# Fitting a nanobody to a DUF2283 protein

How does a binder cover oily side chains while accommodating the charges around them? That is the problem on this DUF2283 domain-containing protein from the DPANN group, where phenylalanines, leucines and prolines lie among lysines and arginines.

Target sequence: MAIKIHYDEEDDVFTIYDDEHKPSETVEFSEFLNIDIDKNKGIVGLEIFYASEFFSALNKVITKTLLESINKVSVECKNYRNNWFMVLVFENNGEEIRVQLPPLRKSEYTSPLIASCE

Starting nanobody: QVQLVESGGGLVQAGGSLRLSCAASGSISNIIVVGWYRQAPGKERELVAAIWIKLNYPYYADSVKGRFTISRDNAKNTVYLQMNSLKPEDTAVYYCAASEFGFEFDYWGQGTQVTVSS

Predicted structure:
């Protein structure tokens, strides 16, 4: 299953989604992050607002210019306590740039975006 | 090189409070996350709380959520752990840790003992 991305440069919104699952609801996790949820599959998308500001706070090499040039993203995860820690791995011209998102509660959700999470 | 110095540990009665401090010095501009770990005798080290510095985003383990508060003082490069409603189970050596990437902590303090008597 392919993870898709879209960067809205005008509004500075970075979207990651599984194009085979439509969300049934969206949860505002913070002012920076919405989580798209399918009630059967769990997390099926992420919407990151103020994306250049959000990502640069997590990895200073990520700029608006870099976000405009990203053509591939992959998701790695770690399972620690009741949380999934998603690492987004951006690919830009053969280079990998890694950013770890703040923890997501692992609870009752299963997500196609976290395909091999332990 | 980053140096972390903890202070504020001690002996306290159950139900009491302590405030731990972690002062950071050296090449700290790349630090993204500061966390507190604890280790009780015969147990593995566990993450208690963490703060994403630039996002001012706290994280708490379930066992301390609602009782502990992590915060930072921008001017002093210091992170605090306010520990309220302490229980004997909170007895441990508390370590400050810092990371330039997520929860992969590269810098550690020497630890400070917290003992909660019943």
């Amino acid at each position: 299953m392919a993870i898709k991305i879209h960067y809205d440069e005008e509004d500075d919104v970075f979207t990651i989604y599984d194009d085979e699952h439509k969300p049934s609801e969206t949860v505002e996790f913070s002012e920076f992050l919405n989580i798209d949820i399918d009630k059967n599959k769990g997390i099926v998308g992420l919407e990151i607002f103020y994306a250049s500001e959000f990502f640069s706070a997590l990895n200073k090499v990520i700029t608006k210019t870099l976000l405009e040039s990203i053509n591939k993203v992959s998701v790695e995860c770690k399972n620690y306590r009741n949380n999934w820690f998603m690492v987004l791995v951006f690919e830009n011209n053969g280079e990998e740039i890694r950013v770890q998102l703040p923890p997501l509660r692992k609870s009752e959700y299963t997500s196609p975006l976290i395909a091999s999470c332990e | 090189q980053v140096q972390l110095v903890e202070s504020g540990g001690g002996l306290v009665q159950a139900g009491g409070s302590l405030r731990l401090s972690c002062a950071a010095s050296g090449s700290i501009s790349n630090i993204i996350v500061v966390g507190w770990y604890r280790q009780a005798p015969g147990k593995e080290r566990e993450l208690v709380a963490a703060i994403w510095i630039k996002l001012n985003y706290p994280y708490y383990a379930d066992s301390v959520k609602g009782r502990f508060t992590i915060s930072r003082d921008n001017a002093k490069n210091t992170v605090y752990l306010q520990m309220n409603s302490l229980k004997p189970e909170d007895t441990a050596v508390y370590y400050c840790a810092a990371s330039e990437f997520g929860f992969e902590f590269d810098y550690w303090g020497q630890g400070t003992q917290v003992t909660v008597s019943s």

All structures and binding effects here are computed estimates that await experimental confirmation. Residues are numbered sequentially along each chain, not by an antibody scheme, and belong to the nanobody unless assigned to the target. Each variant is made from and compared with the template, the best design so far.

## The CDR3 and CDR2 binding loops

What does F103→T do in CDR3? It comes out behind in the prediction. Phenylalanine rests against target F85 and P103, whereas threonine only grazes target Q100, probably lacking the reach to cover that nonpolar patch.

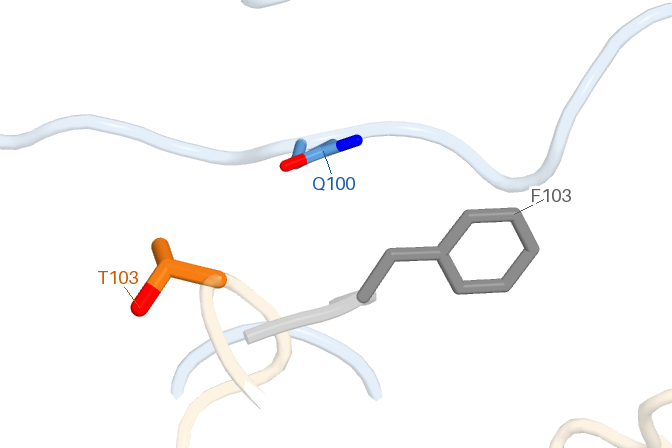
F103→T near target Q100, with the old binder overlaid on the new pose, the old side chain gray, the new orange and target residues blue. The close-ups each come from a single predicted structure, whose polar contacts are dashed; a bond that most other predictions lack is treated as absent in the text.

And F101→Q, in the same loop? The prediction is essentially unchanged, so the template stays. The ring lies along target R98, V99 and Q100, while glutamine just brushes the last of these. Those ring contacts apparently add little here.

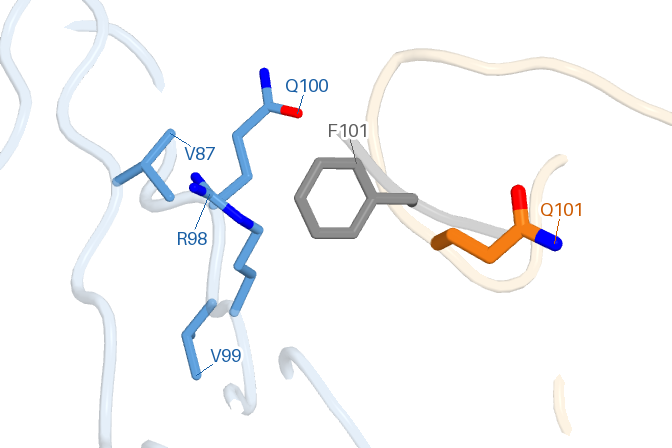
F101→Q beside target R98, V99 and Q100.

How does L55→R fare in CDR2? It is far less likely to bind, by the model. Leucine nestles against F54, A57 and L58 on a target helix, and with arginine the complex cannot be placed reliably. Burying a charge there is presumably costly.

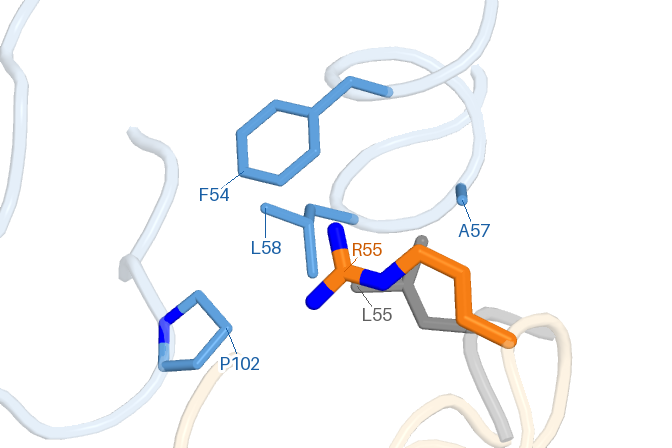
L55→R overlaid on the earlier pose, near target F54, A57 and L58.

What about Y57→I, also in CDR2? It comes out ahead in the prediction and becomes the template. Tyrosine touches target F29 and P102. Isoleucine keeps the proline contact, and the backbone of Y60 gains a hydrogen bond to target R105. A smaller hydrophobe may let this region settle better.

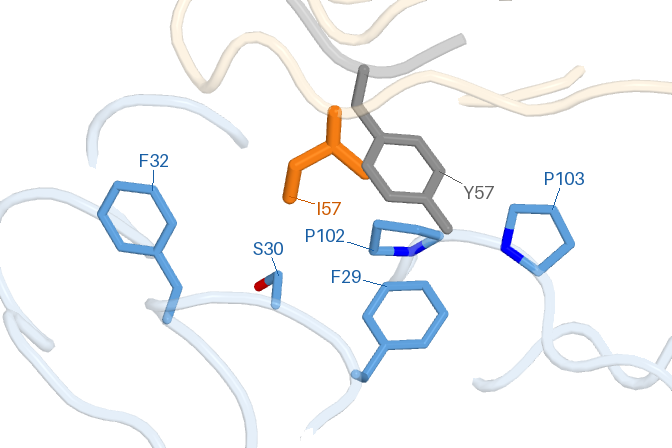
Y57→I among target F29, F32 and P102.

Does F103→G make a difference? It is far inferior by the score. Packing against target F85 and P103 disappears, as does a backbone hydrogen bond to target Q100, which F101 also stops touching. Glycine probably both uncovers the patch and loosens the loop.

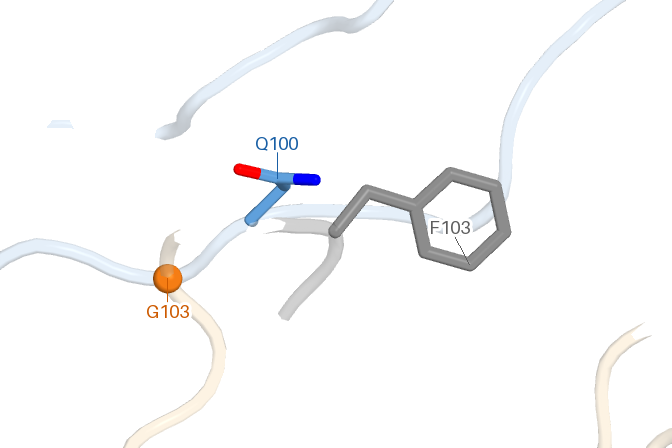
F103→G near target Q100, with the old binder overlaid on the new pose.

What happens with Y59→I/F101→N, one mutation in each loop? The pair falls far behind in the prediction. Isoleucine still meets target P103 but loses tyrosine's packing and hydrogen bond with target N83. Asparagine gives up target R98 and Q100, and contacts in the CDR1 loop vanish too. Neither mutation can be blamed alone.

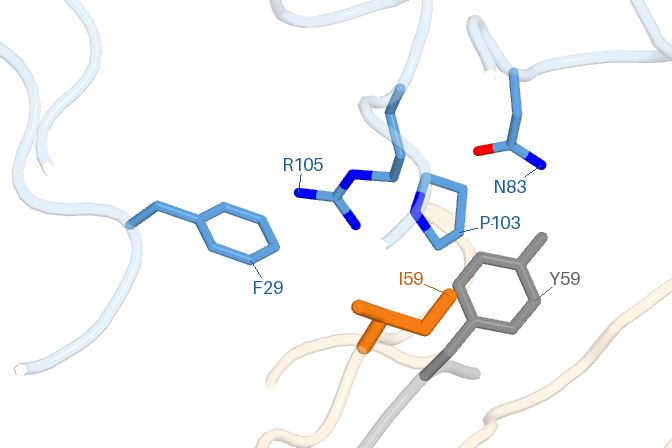
Y59→I with target N83, P103 and R105.

How does F103→M compare? It is superior by the score and is carried forward. Methionine preserves the packing on target F85 and P103 and the backbone bond to target Q100. Elsewhere, K65 gains a salt bridge to target E108 while E104 loses one to target K78. A long, flexible hydrophobe may fit this patch more comfortably than a rigid ring.

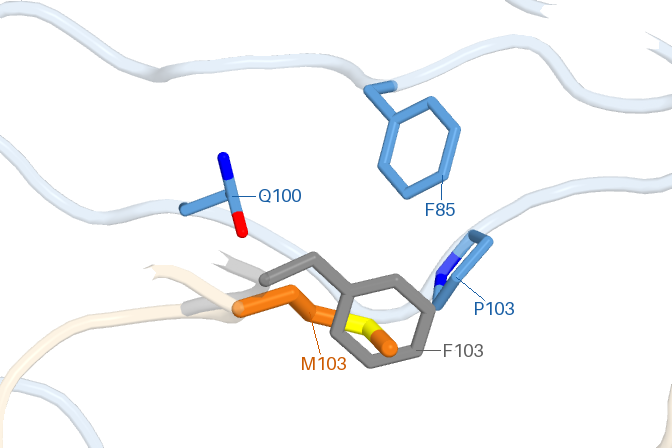
F103→M against target F85, Q100 and P103.

## Around target N83 and Q100

What follows from Y59→A in CDR2? The model makes binding much less likely. Alanine hardly reaches target P103 and loses target N83 entirely, suggesting that tyrosine's ring, its hydrogen bond or both matter.

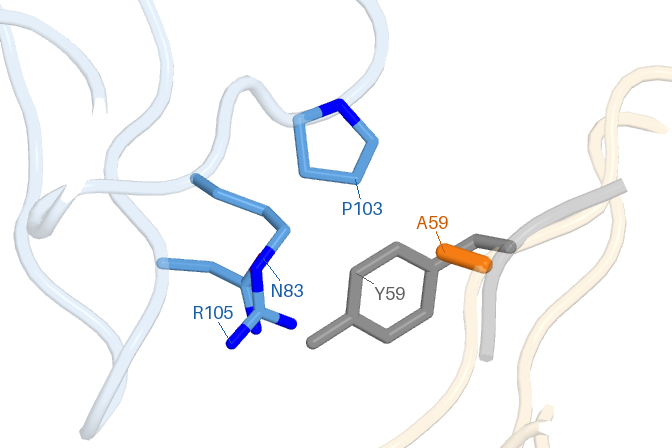
Y59→A near target N83, P103 and R105.

What does G102→D bring to CDR3? It comes out behind in the prediction. Aspartate presses on target Q100, which glycine only skims, but F101 loses target R98 and V99, and M103 loses its backbone hydrogen bond. The added side chain seems to displace its neighbours.

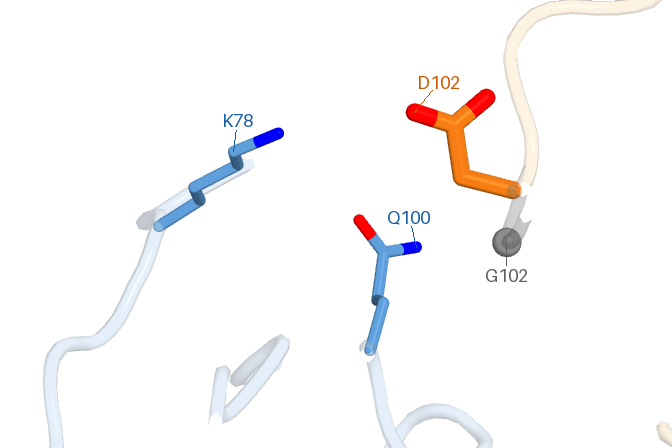
G102→D beside target K78 and Q100.

And Y59→G, back in CDR2? By the score, it is greatly inferior. No dependable pose emerges, plausibly because nothing replaces tyrosine's hold on target N83 and P103.

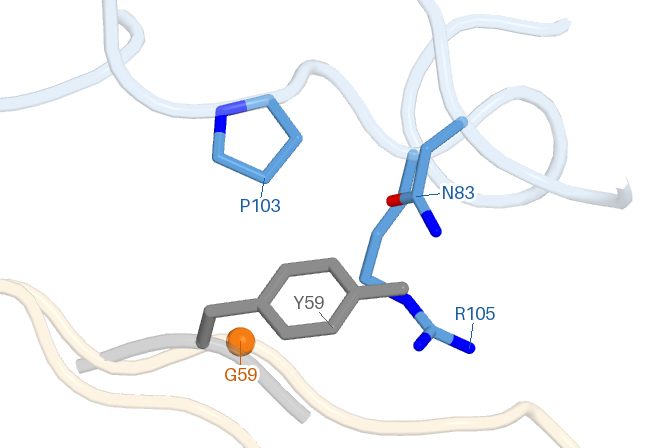
Y59→G with target N83, P103 and R105.

## The target helix and neighbouring strand

Where does the CDR2 pair W52→Y/I53→L land? Ahead in the prediction, so both mutations enter the template. Tyrosine touches target L58, P102 and P103 just as tryptophan does, and neither residue at position 53 makes a lasting target contact. The contacts do not explain the gain or show which mutation supplies it.

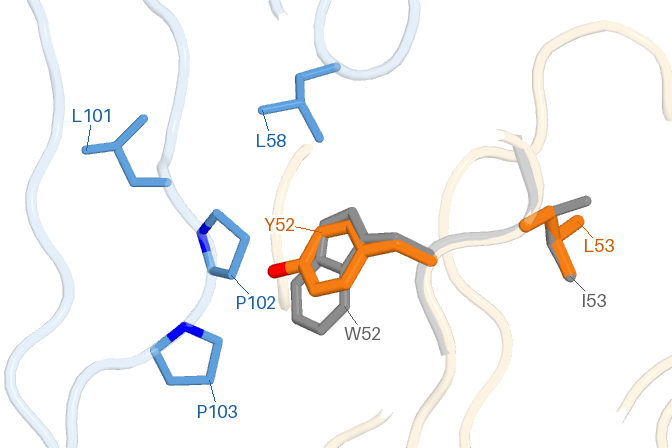
W52→Y/I53→L near target L58, P102 and P103.

What of I32→V/Y52→W, which shortens a CDR1 side chain and restores tryptophan? It is inferior by the score. Valine retains isoleucine's contact with target L58, but position 52 loses that leucine, and M103 slips off target P103. The shared packing may be disturbed, though either mutation could be responsible.

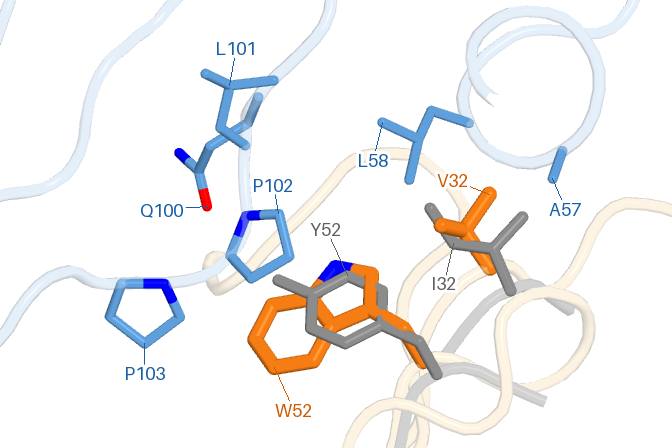
I32→V/Y52→W with target L58, P102 and P103.

How does G102→D do on this newer template? It again comes out behind in the prediction. Aspartate gains packing on target Q100, while F101 loses target V99 and Q100, and N30 loses its hydrogen bond to target K60. New contacts elsewhere apparently do not compensate.

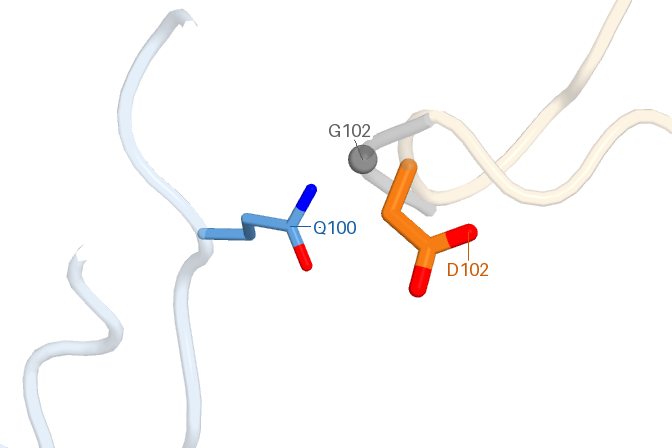
G102→D next to target Q100.

What is the effect of I32→M in CDR1? The variant is far less likely to bind, by the model. Methionine leaves target L58 for target A57 and K60, suggesting that a compact, branched side chain sits better against that leucine.

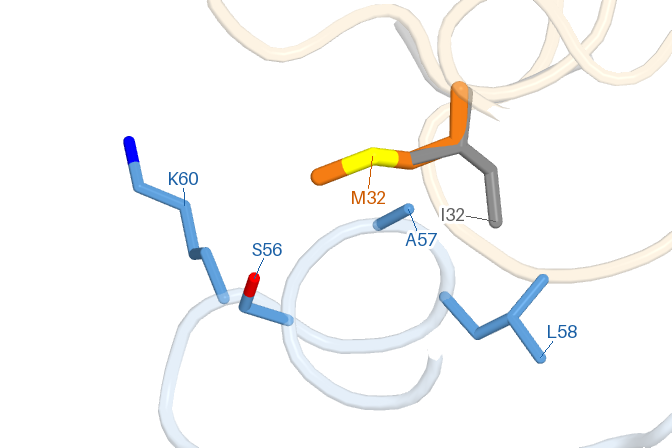
I32→M near target A57, L58 and K60.

And G102→V in CDR3? It drops far behind in the prediction. Valine leans on target Q100, but F101 loses that contact and N30 loses its bond to target K60. Since charged and nonpolar replacements both suffer, glycine's small size or backbone freedom probably matters.

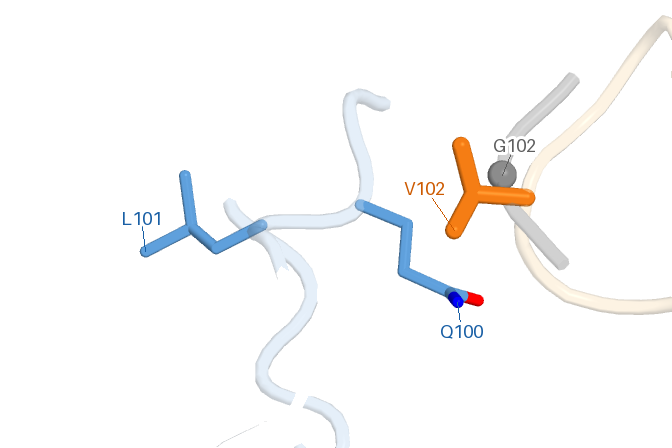
G102→V beside target Q100 and L101.

## The charged edge and the aromatic patches

What does the CDR3 charge reversal E104→R do? It is predicted to weaken binding. Glutamate lightly touches target K78 and Q100 in this template, while arginine finds no stable partner. The nearby lysine may favor a negative charge even without a steady salt bridge.

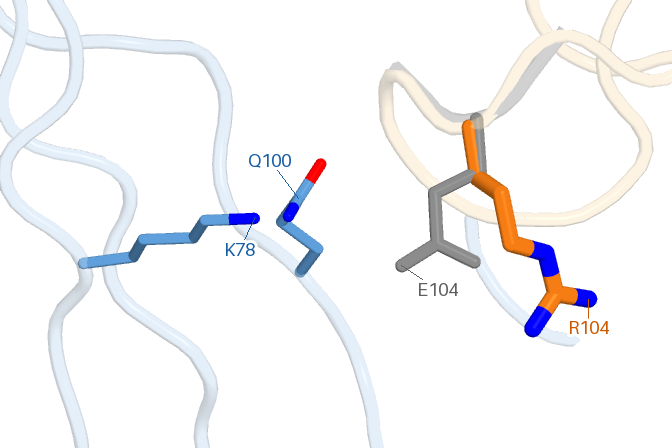
E104→R near target K78 and Q100.

How does I57→E/F101→I turn out? It is far inferior by the score. Position 57 trades packing on target F29 for glancing contacts with target S30, E31 and F32, and position 101 keeps only a faint touch on target Q100. Placing an acid beside oily rings and another acid may be costly, but this pair does not isolate that effect.

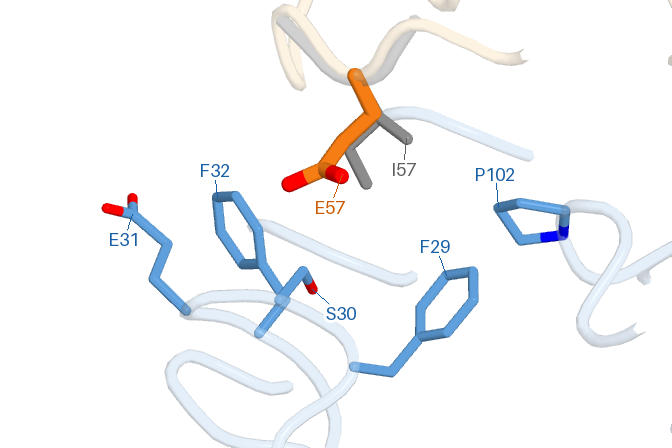
I57→E among target F29, S30, E31 and F32.

What about M103→V? Binding becomes much less likely, by the model. Valine loses target F85 and P103 and the backbone bond to target Q100, and F101 comes away from the target strand. Hydrophobicity without length appears insufficient here.

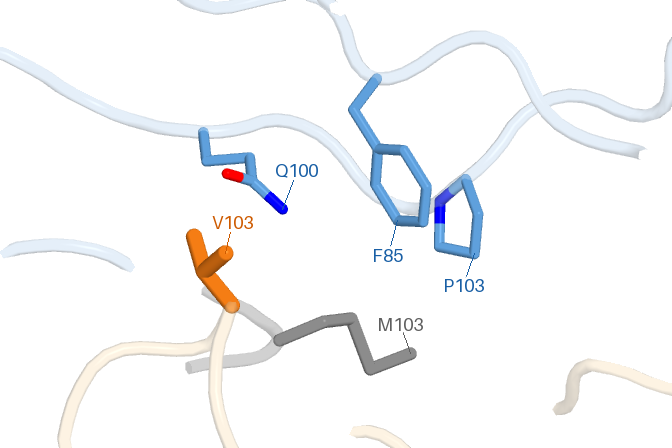
M103→V with target F85, Q100 and P103.

What comes of I57→Y/Y59→K in CDR2? It finishes far behind in the prediction. The template's contacts with target F29, N83 and P103 give way to an uncertain pose. The pair undoes an earlier gain and removes a tyrosine sensitive to replacement, so both mutations may contribute.

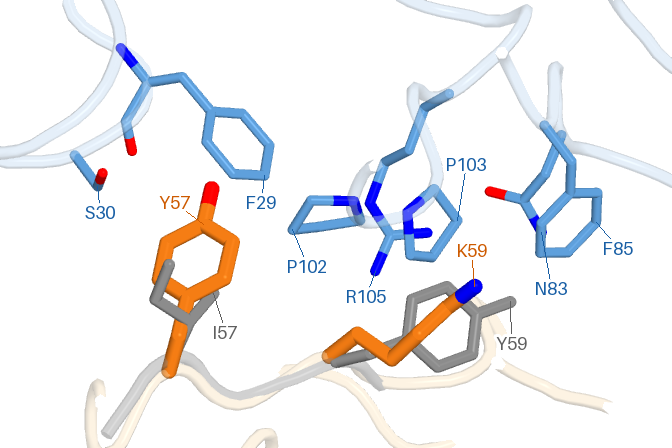
I57→Y/Y59→K overlaid on the earlier pose, near target F29, N83 and P103.

## The whole interface

The best design carries W52→Y/I53→L/Y57→I/F103→M. It comes out far ahead of the start in the prediction, with a confidently modelled interface.

Final sequence: QVQLVESGGGLVQAGGSLRLSCAASGSISNIIVVGWYRQAPGKERELVAAIYLKLNIPYYADSVKGRFTISRDNAKNTVYLQMNSLKPEDTAVYYCAASEFGMEFDYWGQGTQVTVSS

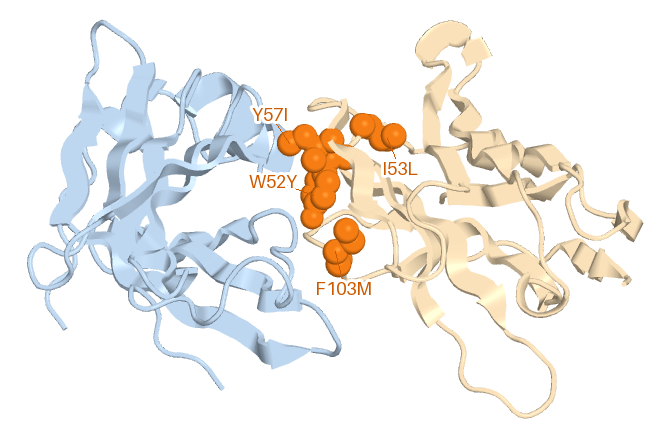
The final complex, with the target pale blue, the binder pale orange and the side chains that differ from the start as orange spheres.

The predictions favor well-fitted nonpolar side chains at the centre: branched I32 on target L58, L55 against the helix, aromatic Y52 spanning target L58, P102 and P103, and compact I57 by target F29. Position 103 does best with a long hydrophobe, preferably methionine, that reaches target F85 and P103.

Around these, the predictions favor tyrosine at 59, hydrogen bonded to target N83, glycine at 102, and glutamate over arginine at 104. Position 101 looks more forgiving, at least toward glutamine in the starting design. The changes to avoid, by the model, are arginine at 55, methionine at 32, short residues at 103, a side chain at 102 and loss of the tyrosine at 59.